The target, a DUF1987 domain-containing protein from Bacteroidota, poses a mixed chemical problem. Its helices display oily side chains beside charged ones, and covering such a surface displaces water from both.

Target: MDIIILKETYDTPKVVLDKDKGIFEISGRSYPEDTAEFYIPILGWITEYVENANENTKFVFKMDYFNSSSYKPFLDILLKLSKLSAAGGNVQVEWYYKEGDWNVKEAGEEFAEIVDLSFTYKTFE

Starting nanobody: QVQLVESGGGLVQAGGSLRLSCAASGSISINRAFGWYRQAPGKQRELVAAIFLSGFRYYADSVKGRFTLSRDNAKNTVYLQMNSLKPEDTAVYYCNVARKSPYWGQGTQVTVSS

All structures and changes in binding here are predicted, not measured. Numbering runs sequentially along each chain, without an antibody scheme. Every mutation is in the binder, and each mutant is compared with the reference, the best design so far.

## R32K

Binder R32, in CDR1, forms salt bridges with target E109 and E113. Does binding survive R32K intact?

Prediction: Yes, about intact. Lysine only grazes target E110, suggesting that these particular bridges add little. The reference stays.

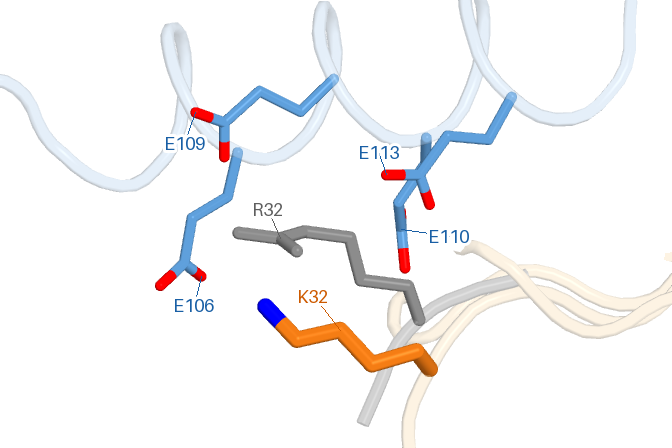
R32K near target E109, E110 and E113, with the old side chain gray, the new one orange and target residues blue. Here and below, any dashes link polar atoms that lie close in one sampled model; the text follows the consensus of the predictions, so the two can differ.

## A33H and S54F

Binder A33 touches target E110 and I114, its backbone hydrogen-bonding to E110, while S54 in CDR2 brushes target Y71. Suppose A33H and S54F are introduced: what happens?

Prediction: Binding probably weakens sharply. No reliable pose emerges; either larger side chain might crowd the interface.

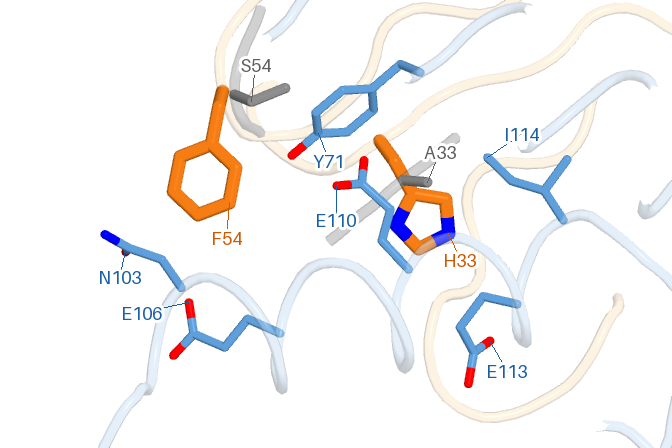
A33H and S54F near target Y71, E110 and I114.

## R32Y, L53W and F56W

Binder R32 pairs with target glutamates, L53's backbone bonds to target E110, and F56 rests on target Y71 and K72. What's the verdict on R32Y, L53W and F56W?

Prediction: Unfavourable, with much weaker binding expected. Both tryptophans add contacts, but Y32 has no stable partner. The contacts do not explain so large a loss.

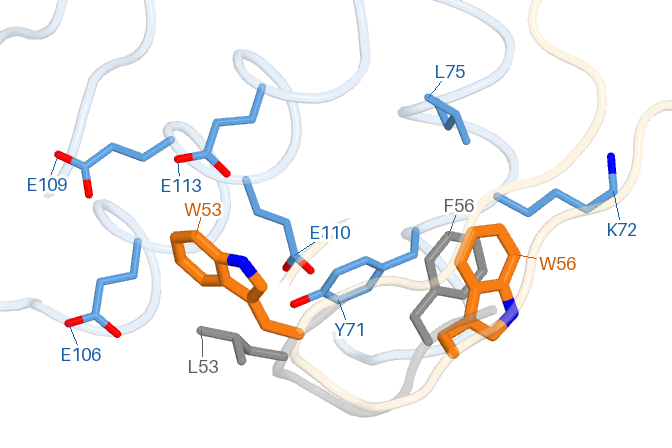
F56W and L53W near target Y71, K72, L75, E106 and E110.

## F52P, S54N and F56W

Binder F52 nestles among target Y71, L75, E110, F111 and I114, with S54 and F56 beside Y71. Do F52P, S54N and F56W damage the interface?

Prediction: Yes, binding likely suffers badly, and the pose becomes uncertain. Proline may empty a hydrophobic hollow or distort CDR2, though its effect is not isolated.

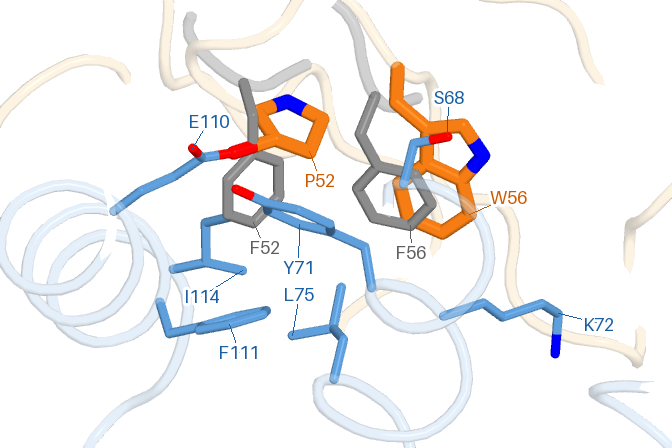
F52P and F56W near target Y71, L75, F111 and I114.

## Y58E

Binder Y58 lies against target L75 and L79. Does Y58E give better affinity than the reference has?

Prediction: No, far poorer predicted affinity, with no dependable pose. A carboxylate probably suits these leucines badly and may repel target D76.

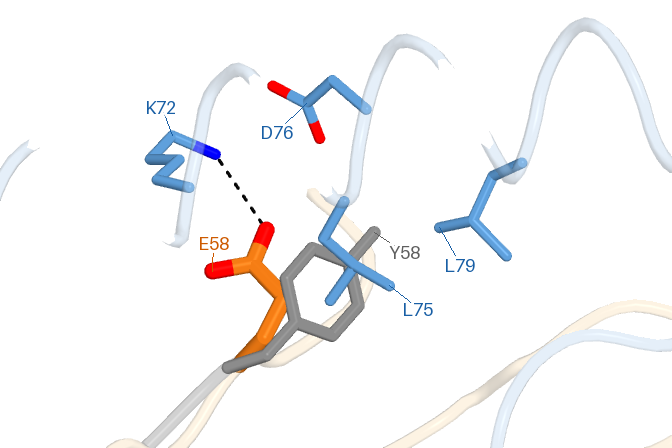
Y58E near target L75, D76 and L79.

## A33R

The binder's small A33 sits against target E110 and I114. Does binding survive A33R intact?

Prediction: No, modelled binding weakens. R33 forms a salt bridge with target E113, but binder R32 loses its own, and framework Y37 and L47 lose contacts with target I114. The new ion pair seems to cost more than it returns.

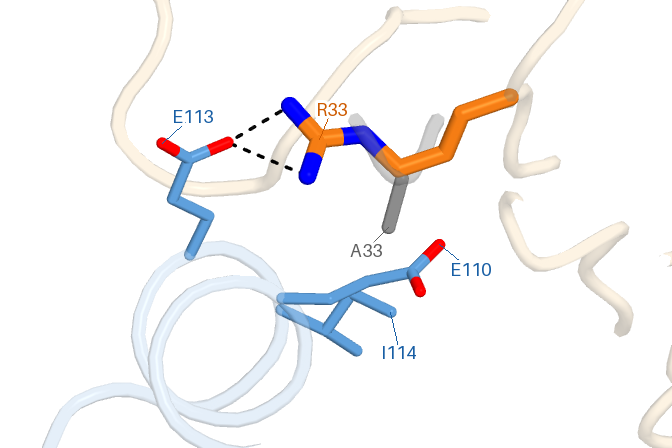
A33R near target E110, E113 and I114.

## L53S

Binder L53 holds target E110 through its backbone alone. Suppose L53S is introduced: what happens to binding?

Prediction: It likely improves. Serine keeps the backbone bond and adds another hydrogen bond to E110, whose carboxylate plausibly prefers a hydroxyl to an oily neighbour. This mutant becomes the reference.

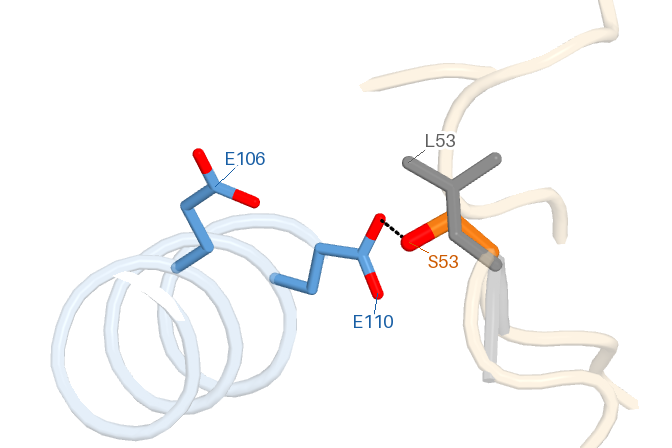
L53S near target E106 and E110.

## F52R

Binder F52 occupies the hollow lined by target Y71, L75, F111 and I114. What's the verdict on F52R?

Prediction: Unfavourable, with far weaker computed binding and no convincing pose. Burying a charge here is probably too costly, even beside target E110.

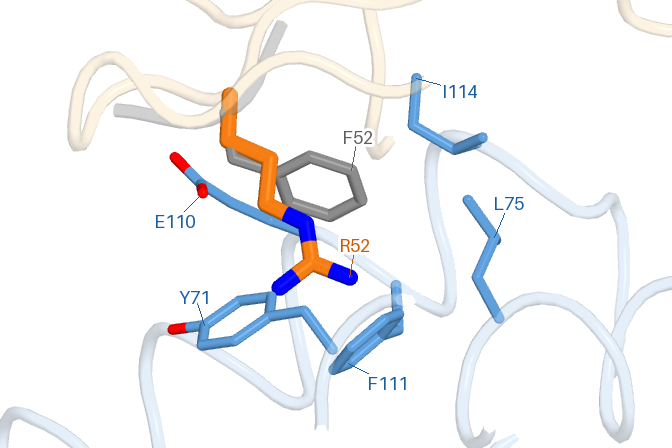
F52R, laid onto the reference's pose, near target Y71, L75, F111 and I114.

## A33W, R99N and K100N

Binder A33 touches target E110 and I114, while R99 and K100 in CDR3 skim target E113. Do A33W, R99N and K100N harm the interface?

Prediction: No, binding likely benefits, and all three enter the reference. W33 spreads over target E110, E113 and I114 and hydrogen-bonds to E113, as does N99's backbone. Binder Y58 gains a bond to target D76, while R32 loses its bridge to E113. Tryptophan plausibly contributes, but this mutant cannot apportion credit.

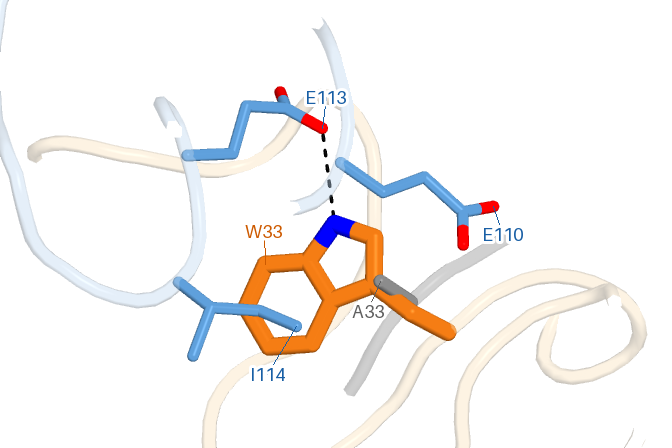
A33W near target E110, E113 and I114.

## W33I

Binder W33 covers target E110, E113 and I114 and bonds to E113. Does W33I improve on the reference's affinity?

Prediction: No, expected affinity is far poorer. Isoleucine touches the same residues, but the hydrogen bonds from binder positions 33 and 99 disappear. The indole's combination of a broad face and a donor NH appears to matter.

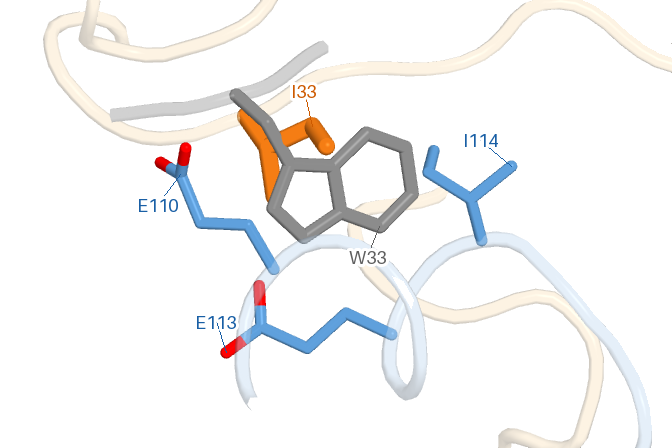
W33I near target E110, E113 and I114.

## R32Y and A98I

Binder R32 now pairs with target E110, and A98 scarcely reaches target E113. Does binding survive R32Y and A98I intact?

Prediction: No, it is predicted to weaken greatly. Y32 makes no lasting contact, and I98 meets target E110 and E113 while W33 loses both. Isoleucine may displace the tryptophan, though the lost charge could also count.

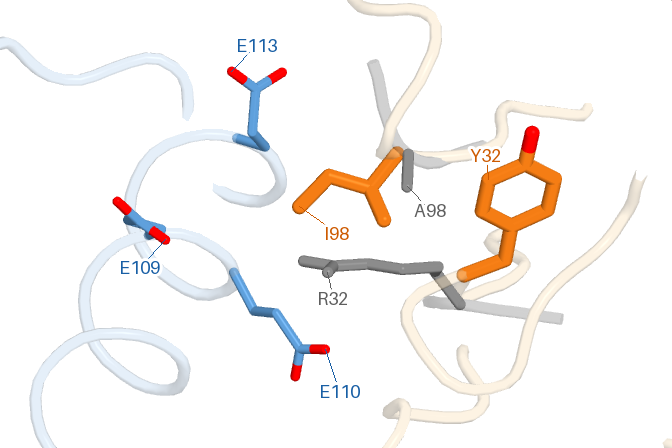
A98I and R32Y near target E109, E110 and E113.

## F52L and S54N

Binder F52 fills the hydrophobic hollow, and S54 lightly touches target Y71. Suppose F52L and S54N are introduced: how does binding respond?

Prediction: It likely improves, and both join the reference. L52 keeps phenylalanine's partners, N54 rests against target Y71 and hydrogen-bonds to it, and Y58 regains target L79. The new bond may help, but neither mutation is tested alone.

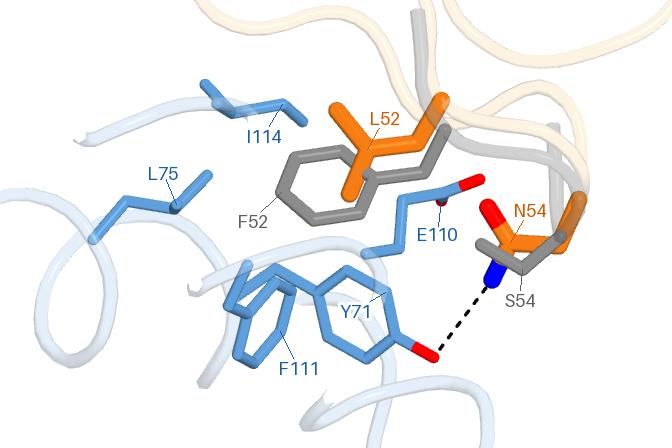
F52L and S54N near target Y71, L75, F111 and I114.

## I30G, W33I and S101R

Binder I30 has no regular partner, W33 bonds to target E113, and S101 grazes target E113 and D116. What's the verdict on I30G, W33I and S101R?

Prediction: Unfavourable, with much weaker modelled binding. G30 and R101 make no sustained contact, I33 lacks the hydrogen bond, and binder L52 loses target L75 and E110. Given its earlier result, W33I may suffice to explain this.

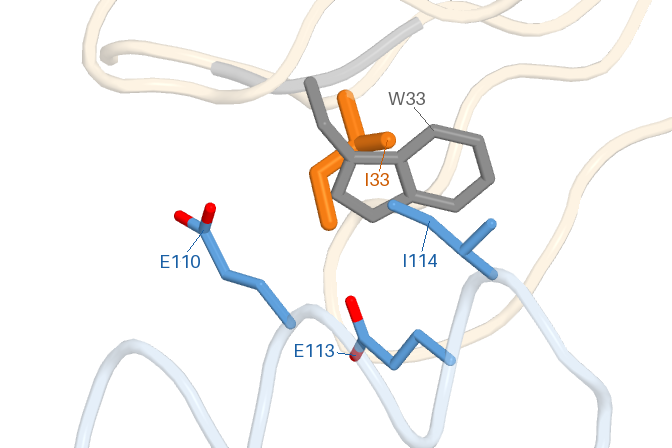
W33I beside target E110, E113 and I114.

## W33V and A98G

Binder W33 spans target E110, E113 and I114, with A98 at the edge of E113. Do W33V and A98G damage the interface?

Prediction: Yes, binding likely suffers. V33 misses E113, G98 hardly reaches it, and binder L47 and L52 shed contacts. Valine is probably too small to replace the ring, though glycine may contribute.

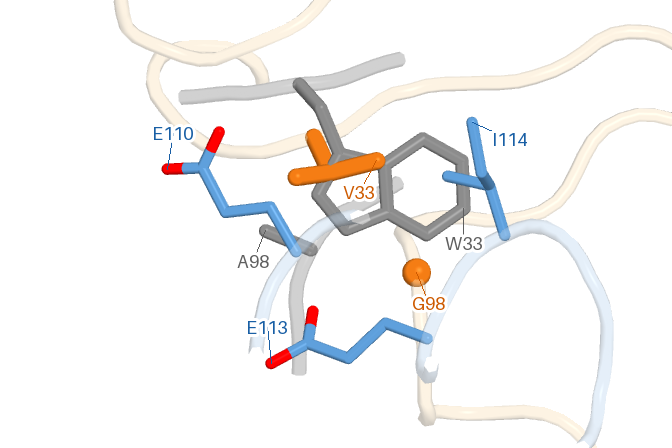
W33V and A98G near target E110, E113 and I114.

## W33R and Y59E

Binder W33 hydrogen-bonds to target E113, and Y59 brushes target K72. Do W33R and Y59E give better affinity than the reference has?

Prediction: No, poorer computed affinity. R33 forms salt bridges with target E110 and E113, and E59's backbone bonds to K72, but binder L47, L52 and N99 lose contacts. As with A33R, charge pairing seems not to compensate for a disturbed fit.

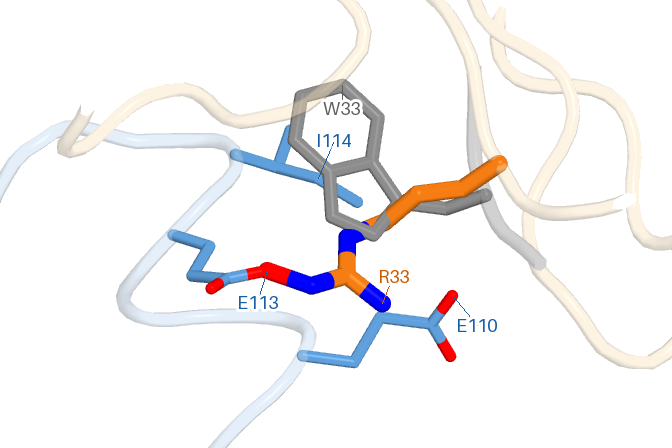
W33R near target E110, E113 and I114.

## F56L and Y58R

Binder F56 contacts target S68, Y71 and K72, while Y58 lies along target K72, L75 and L79 and bonds to D76. Does binding survive F56L and Y58R intact?

Prediction: No, it likely weakens severely, leaving no trustworthy pose. As with Y58E, a charge may suit the leucines poorly, although both rings are lost together here.

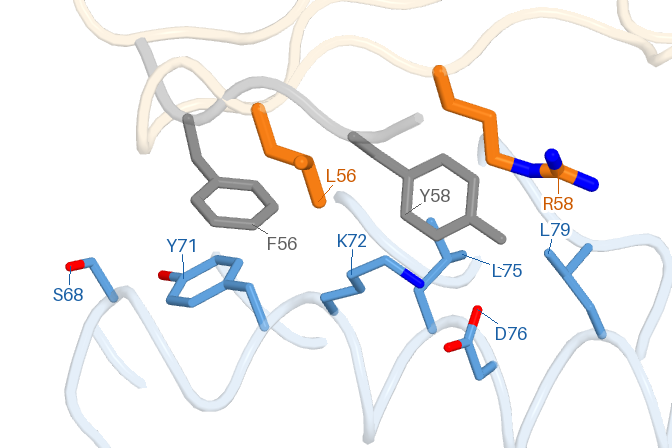
Y58R and F56L near target Y71, K72, L75, D76 and L79.

## What the predictions favour

The best design carries A33W, F52L, L53S, S54N, R99N and K100N. It is predicted to bind far better than the start, with a confidently modelled interface.

Final nanobody: QVQLVESGGGLVQAGGSLRLSCAASGSISINRWFGWYRQAPGKQRELVAAILSNGFRYYADSVKGRFTLSRDNAKNTVYLQMNSLKPEDTAVYYCNVANNSPYWGQGTQVTVSS

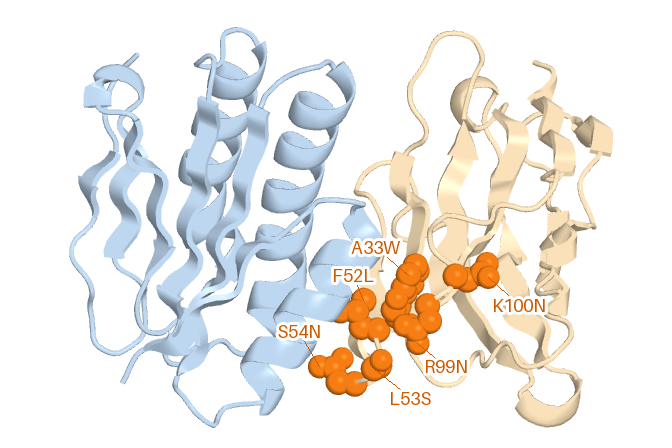
The final complex, with the target pale blue, the binder pale orange and side chains that differ from the start as orange spheres.

The predictions favour a hydrophobic centre bordered by neutral hydrogen-bonding groups. Binder position 33 does best with tryptophan across target E110, E113 and I114. Position 52 takes leucine or phenylalanine in the hollow, and aromatic F56 and Y58 cover the target helix from S68 to L79. Framework Y37 and L47 hold target I114. Around them, binder S53 bonds to target E110, while N54 and N99's backbone, whose separate benefits are untested, bond to target Y71 and E113 respectively.

The predictions disfavour charge at binder positions 52 and 58, and arginine or smaller branched residues in place of W33. Less certainly, since these appear only in combinations, they also disfavour proline at 52, tyrosine at 32 and extra bulk at 98.